User: What surface does this nanobody cover on its target, a Secretion system C-terminal sorting domain-containing protein from a Flavobacteriaceae bacterium?

Target: MKHFLVLLFFVVSITIQANSNSFFAFSMSTTNQQDRLEFSIFPNPLKDQRLFIQSAGDQEKHIEIYNVLGEKKYEIITTNESILLGELPSGIYIFKLEQNGMKGLKRLVIP

Starting nanobody: QVQLQESGGGLVQPGGSLRLSCAASGTRLSLLELGWYRQAPGKERELVASITFEGDTNYAESVEGRFTISRDNVKNTLYLQMNSLKPEDTAMYYCRDELLGSWGQGTQVTVSS

Backbone model:
């Protein structure tokens, strides 16, 4: 009886995969999208020199900020939830975050 | 000032191929999120393909399996390889810098029997 319940669970799993091949392929595609780093930066445009970074974890953040020409203007490695950007002139910047082996970009506006 | 310049459009028969190029200046493509858009007469501009700075790609359902987006960071150029072209692919094609918001001026693709 108990071994048959384990077998039924296994058979149901196989049947679901066989009947939903298109769903399985779709699920594999959406799983690949979850490897992208999800985060936000705020306030954007920047108000008071302090930029907050909201991400899914509290792991170490490697932050690089580039001007539109691709020149790096700021770099920090931190676990803090915010950084101070008082040294950057007004302009449009590329904000790059690396965290837990994943990377992402945001447009940053410093008025 | 970011500038994007498309080329490679033209007249082609159904089933043919074209490769579009988008040359960038005033920035590094390796730091951008990029896309190809198209606009047929009387229609809204639509996303055709996109590529993240890490190389992840996404395609409109209507072009998946026929079109390939790619980039060459050394040449600072974005590409769209278009195979198995159909009359419904006729449009003005634009490249876009999704991160900074710049647009190219477009290149015409006409698929006609």
């Amino acid at each position: 009886m108990k071994h048959f319940l384990v077998l039924l669970f296994f058979v149901v799993s196989i049947t679901i995969q066989a009947n939903s091949n298109s769903f399985f392929a779709f699920s594999m595609s959406t799983t690949n999208q979850q490897d992208r780093l999800e985060f936000s930066i705020f306030p954007n445009p920047l108000k008071d020199q302090r930029l907050f970074i909201q991400s899914a974890g509290d792991q170490e953040k490697h932050i690089e900020i580039y001007n539109v020409l691709g020149e790096k203007k700021y770099e920090i490695i931190t676990t803090n939830e915010s950084i101070l950007l008082g040294e950057l002139p007004s302009g449009i910047y590329i904000f790059k975050l690396e965290q837990n082996g994943m990377k992402g970009l945001k447009r940053l506006v410093i008025p | 000032q970011v500038q994007l310049q498309e080329s490679g459009g033209g007249l082609v028969q159904p089933g043919g191929s074209l490769r579009l190029s988008c040359a960038a200046s005033g920035t590094r493509l390796s730091l951008l999120e990029l896309g190809w858009y198209r606009q047929a007469p009387g229609k809204e501009r639509e996303l055709v393909a996109s590529i993240t700075f890490e190389g992840d790609t996404n395609y409109a359902e209507s072009v998946e399996g026929r079109f390939t987006i790619s980039r060459d960071n050394v040449k600072n150029t974005l590409y769209l390889q278009m195979n198995s072209l159909k009359p419904e692919d006729t449009a003005m094609y634009y490249c876009r810098d999704e991160l900074l918001g710049s647009w190219g001026q477009g290149t015409q693709v006409t698929v006609s029997s």

Advisor: It covers target strands bearing Tyr66, Ile94 and Lys103 through Arg107, plus the loop from Val68 to Gly70, a hydrophobic patch bordered by basic side chains. Numbering is sequential along each chain, with no antibody scheme. All structures and binding outcomes here are predictions from modelled complexes, not measurements.

User: Binder Leu32, in CDR1, grazes target Ile94 and Leu105. Characterise the binding outcome of L32F.

Advisor: Predicted binding is severely impaired. The mutant has no reliable pose, so its contacts are unknown, but the larger ring may not fit here. The starting sequence remains the working design.

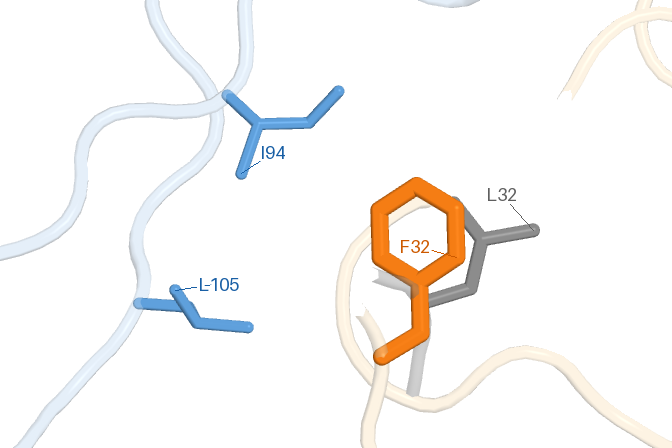
L32F beside target Ile94 and Leu105, with the old side chain gray, the new one orange and target residues blue. Here and below, any dashes link polar atoms that lie close in one sampled model; the description keeps to bonds found in a majority of the models.

User: Binder Arg28 rests against target Gly70 and hydrogen-bonds to its backbone. Is binding preserved in the R28S mutant?

Advisor: Yes, it is essentially preserved in the prediction. Serine only skims the target loop, and binder Leu99 loses contact with target Arg107. The arginine's hydrogen bond seems dispensable, but with no gain, the substitution is not kept.

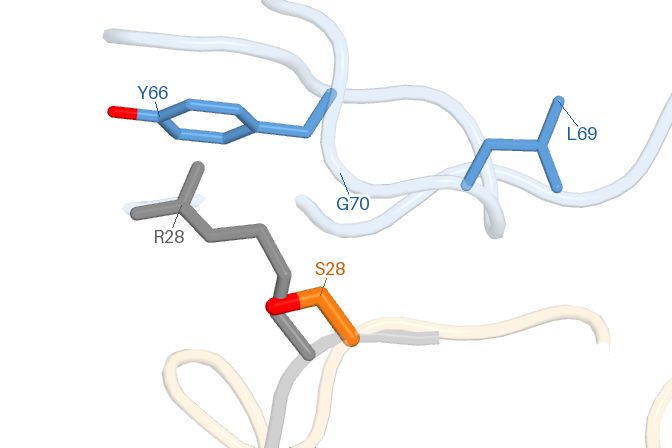
R28S with target Tyr66, Leu69 and Gly70.

User: In CDR2, binder Phe53 lies across target Lys103, Gly104 and Leu105. Does F53M give the target a stronger partner?

Advisor: No, a far weaker one is predicted, with no convincing placement. A flat ring probably covers the strand at the target's glycine in a way flexible methionine cannot. Phenylalanine stays.

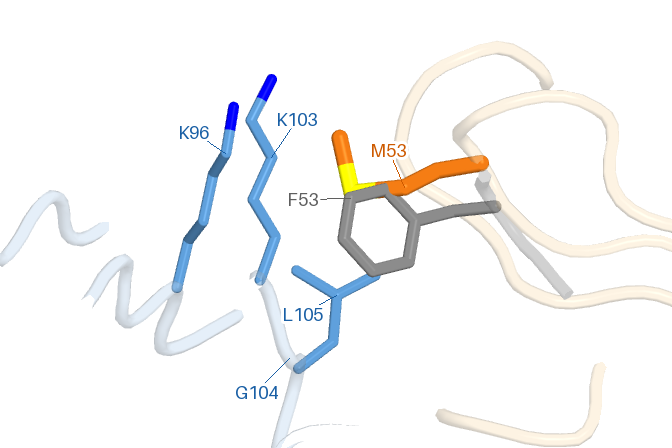
F53M with target Lys96, Lys103, Gly104 and Leu105.

User: In CDR3, binder Leu99 nestles against target Ile94, Leu105, Lys106 and Arg107. Would L99N disrupt binding?

Advisor: Yes, modelled binding is badly disrupted, and no dependable complex emerges. Asparagine is close to leucine in size, so the likely cost is burying a polar amide against hydrophobic surface.

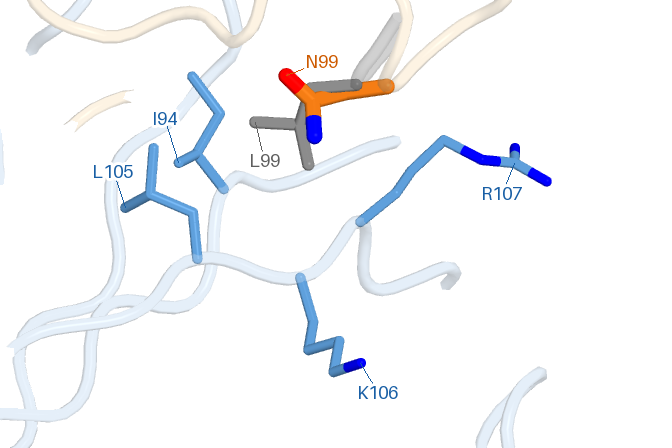
L99N with target Ile94 and Leu105 through Arg107.

User: Binder Leu100 contacts target Val68 and Arg107. Characterise the outcome of L100W.

Advisor: Computed binding is greatly impaired, leaving the pose uncertain. Tryptophan is also hydrophobic, which suggests its bulk or shape is the trouble. Both CDR3 leucines stay.

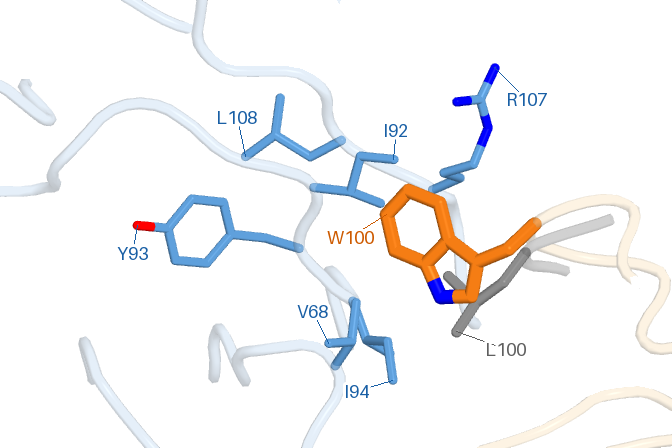
L100W with target Val68, Ile92, Ile94 and Arg107.

User: Binder Glu54 leans on target Lys103. Is binding preserved with E54K?

Advisor: No, it is predicted to fall sharply, with no clear docking position. Reversing the charge puts one lysine near another, so repulsion is plausible. Glutamate is retained.

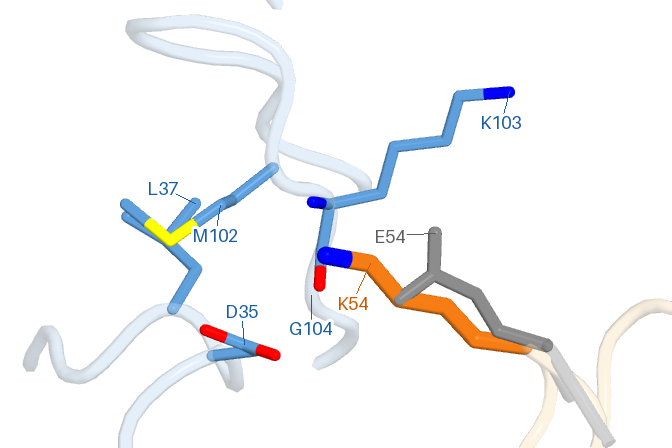
E54K with target Asp35, Met102 and Lys103.

User: Binder Gly26 brushes target Val68 and Leu69, while binder Leu99 and Leu100 both meet target Arg107. Do G26A, L99Y and L100R together make a stronger partner?

Advisor: No, a much weaker one is expected, and it has no trustworthy pose. Tyrosine may crowd the strands, and the new arginine may repel target Arg107, but no single substitution can be blamed. None is kept.

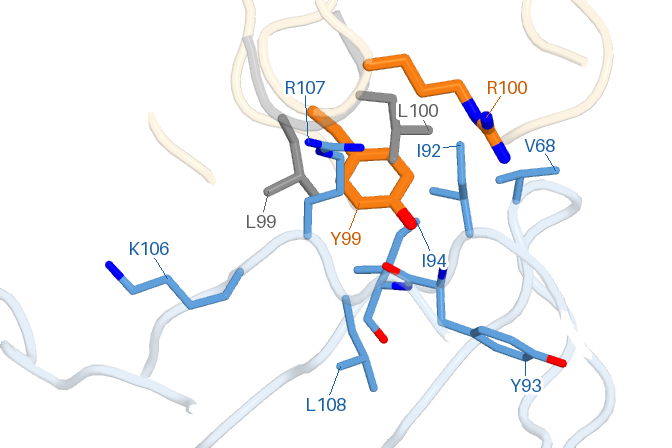
L99Y and L100R with target Val68, Ile94, Lys106 and Arg107.

User: Binder Thr27 hydrogen-bonds to the backbone of target Val68, and binder Leu32 and Glu33 lightly touch target Leu105. Would T27I, L32F and E33L disrupt binding?

Advisor: Yes, heavily, according to the prediction, and the interface is unresolved. Isoleucine lacks threonine's hydroxyl, but L32F is very damaging alone, so this discarded mutant says little about the other two substitutions.

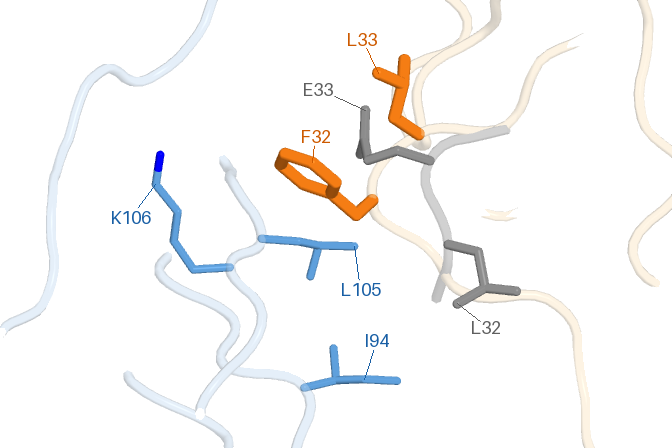
L32F and E33L with target Ile94, Leu105 and Lys106.

User: Binder Leu32 borders target Ile94, while binder Phe53 and Glu54 share target Lys103. Characterise L32I, F53T and E54Y combined.

Advisor: Predicted binding is strongly impaired, without a credible arrangement of the chains. Losing the ring at 53 could suffice, judging by F53M, though the effects cannot be separated. The working design is unchanged.

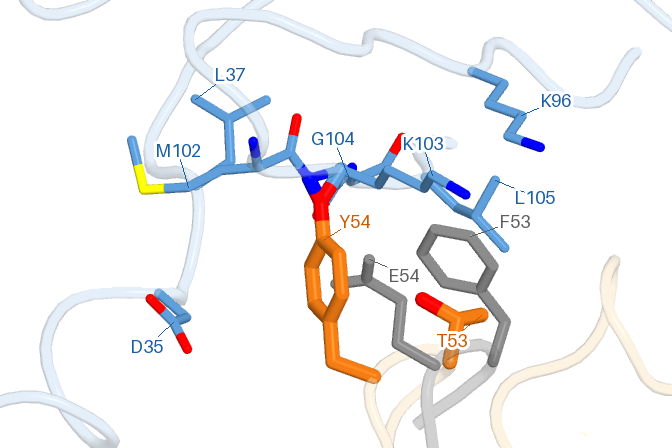
F53T and E54Y with target Lys96 and Lys103 through Leu105.

User: Binder Thr27 and Leu100 engage target Val68, and binder Leu99 covers target Ile94. Is binding preserved with T27Q, L99E and L100M?

Advisor: No, modelled binding is far lower, and the mutant cannot be placed with confidence. Burying a charge at 99 is a likely cost, in line with L99N, although the others may contribute. All three are dropped.

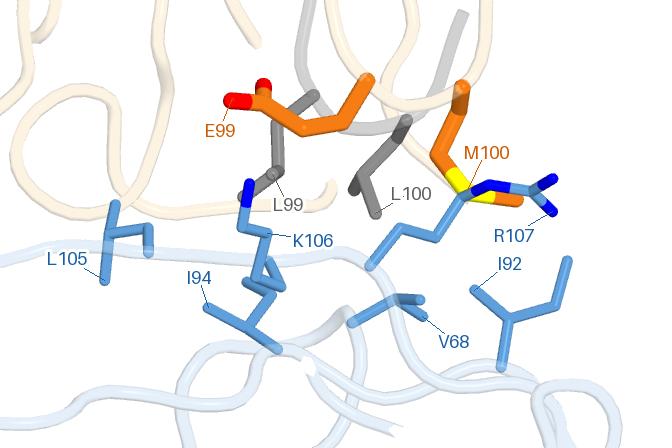
L99E and L100M with target Val68, Ile94, Leu105 and Arg107.

User: Binder Gly26 has only glancing contact with target Val68 and Leu69. Does G26I make a stronger partner than the working design?

Advisor: Yes, a stronger partner is predicted. Isoleucine packs against target Val68, Leu69 and Gly70. Binder Thr27 shifts its hydrogen bonding from target Val68 to Leu69, including a backbone-to-backbone bond. Binder Arg28 and Glu54 lose their packing against target Gly70 and Lys103, respectively, but better coverage of the hydrophobic loop apparently outweighs that. This becomes the working design.

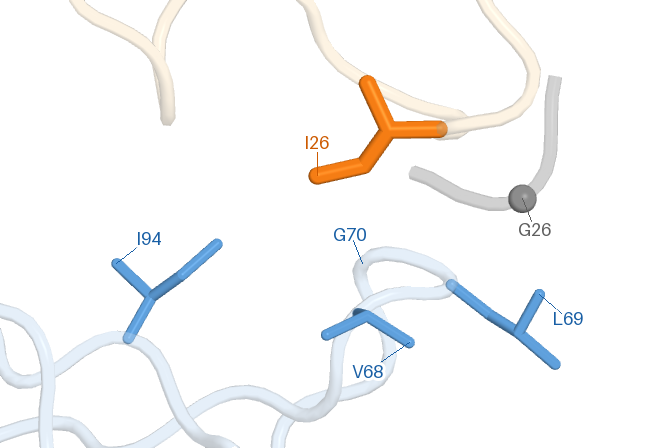
G26I with target Val68, Leu69, Gly70 and Ile94.

User: Binder Leu31 now sits against target Tyr66 and Gly70, and binder Leu100 against target Ile94 and Arg107. Binder Thr57 has no lasting contact. Would L31I, T57S and L100V disrupt binding?

Advisor: Yes, computed binding suffers greatly, and no pose is well supported. Isoleucine and valine branch nearer the backbone than leucine and may fit these sites poorly, though neither is isolated here. The set is rejected.

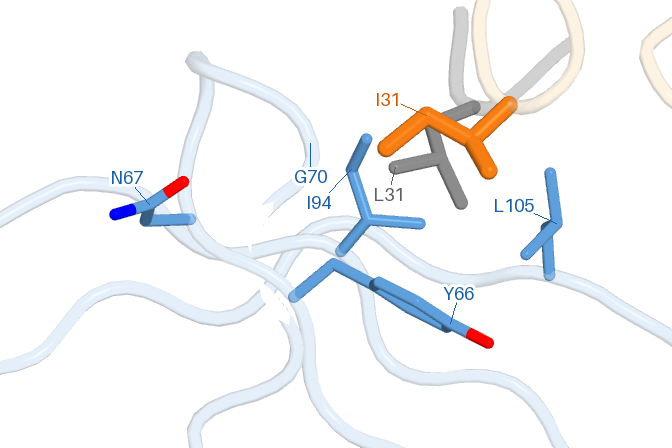
L31I with target Tyr66, Gly70 and Ile94.

User: Binder Arg28 now rests on target Tyr66, while binder Glu98 makes no steady contact. Characterise R28T with E98D.

Advisor: Predicted binding is improved, and both join the working design. Neither new residue touches the target consistently, so the contacts do not explain the gain, and neither earns individual credit.

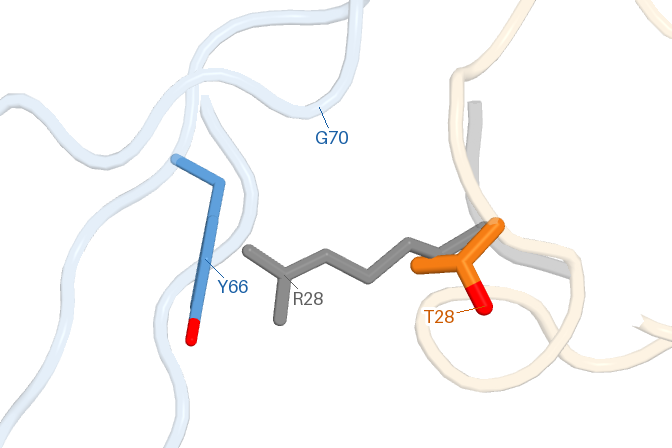
R28T with target Tyr66 and Gly70.

User: Binder Ile26 covers target Val68 through Gly70, and binder Asp56 lies near the like-charged target Asp35. Is binding preserved with I26G and D56S?

Advisor: No, it is predicted to be reduced. Glycine hardly reaches the loop, serine grazes target Asn32, and the pose shifts. Binder Thr27 trades its backbone pairing with target Leu69 for a hydrogen bond to Val68. Binder Leu100 moves from target Ile94 to Val68, binder Glu54 regains target Lys103, and binder Glu33 loses a salt bridge to target Arg36. Since this largely reverses G26I, losing isoleucine is the likelier cause. Neither substitution is adopted here.

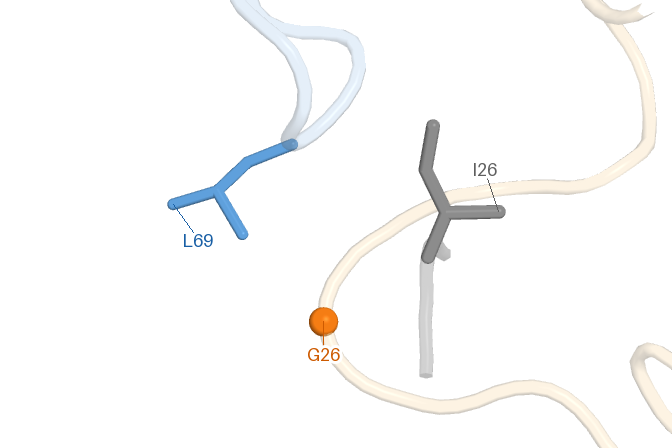
I26G beside target Leu69.

User: Binder Ser30 and Leu32 both skim target Leu105, the latter also Ile94, and binder Asp56 remains near target Asp35. Do S30R, L32A and D56S make a stronger partner?

Advisor: Yes, the prediction is a stronger partner, and all three carry forward. Arginine hydrogen-bonds to the backbone of target Gly70, while alanine and serine just brush target Leu105 and Asp35, respectively. The pose shifts, and binder Ile26 gives up its packing on the loop. Instead, binder Thr27 rests on target Val68, and binder Thr28 pairs backbones with target Val68 and lies against Leu69. New hydrogen bonds, less bulk at 32 and relief of charge repulsion could each contribute.

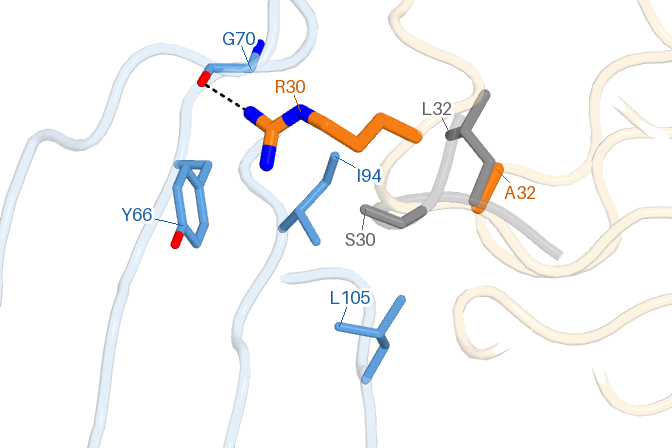
S30R and L32A with target Tyr66, Gly70, Ile94 and Leu105.

User: Binder Arg30 bonds to target Gly70, and binder Leu99 contacts target Ile94, Leu105 and Lys106. Would R30T with L99W disrupt binding?

Advisor: Yes, severe disruption is predicted, with no reliable complex. Threonine is probably too short for arginine's hydrogen bond, and tryptophan may overfill leucine's site. Both are discarded.

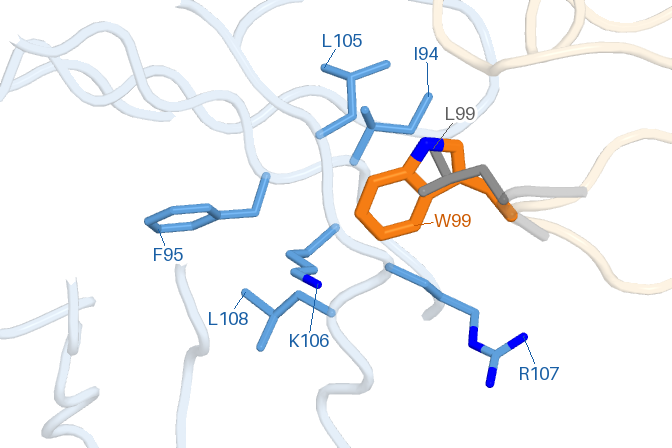
L99W with target Ile94 and Leu105 through Arg107.

User: Binder Thr28 runs along target Val68 through Gly70, and binder Phe53 meets target Lys96 and Lys103 through Leu105. Characterise T28K with F53L.

Advisor: Expected binding is greatly impaired, and the placement is uncertain, so neither is kept. Losing the ring fits the earlier results at 53, although lysine could also disturb the close fit against the loop.

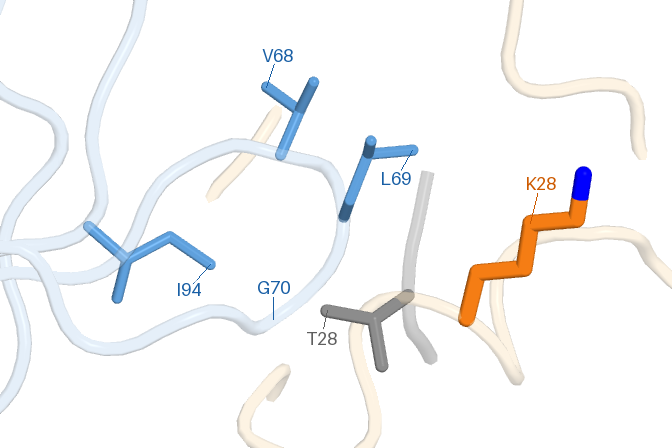
T28K with target Val68, Leu69, Gly70 and Ile94.

User: Which design is best overall?

Advisor: The working design carrying G26I, R28T, S30R, L32A, D56S and E98D. It is predicted to bind far better than the start, with a confidently modelled interface.

Final sequence: QVQLQESGGGLVQPGGSLRLSCAASITTLRLAELGWYRQAPGKERELVASITFEGSTNYAESVEGRFTISRDNVKNTLYLQMNSLKPEDTAMYYCRDDLLGSWGQGTQVTVSS

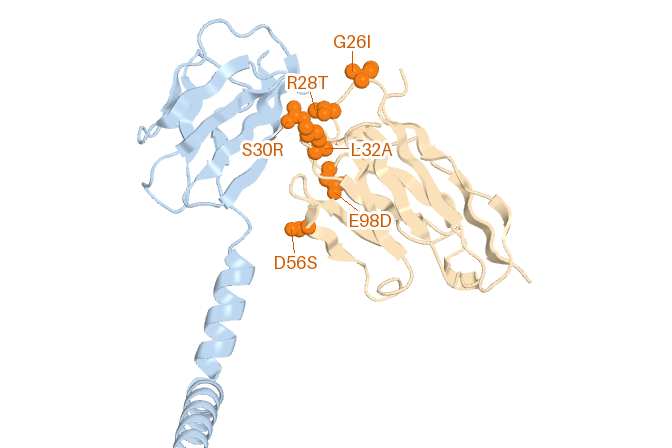
The whole final complex, with the target pale blue, the binder pale orange and side chains that differ from the start as orange spheres.

User: What does this target want from a binder?

Advisor: The predictions favor closely fitted hydrophobic side chains over its strands. The clearest cases are binder Phe53, whose ring covers target Lys96 and Lys103 through Leu105, and binder Leu99, against target Ile94, Leu105 and Lys106. Leucine also suits binder position 100, beside target Arg107, and probably 31, on target Tyr66 and Ile94.

At the target's Val68 to Gly70 loop, they favor CDR1 packing combined with hydrogen bonds to the backbone. Binder Ile26 and Thr27 supply this in one pose, and Thr27, Thr28 and Arg30 in the final one. A small residue at binder position 32 and a neutral one at 56 appear suitable, though their support comes from a combined mutant.

They disfavor removing the binder's ring at 53, placing a polar residue at 99, adding large aromatics at 32 or 100 and possibly 99, or putting a positive charge at 54 beside target Lys103.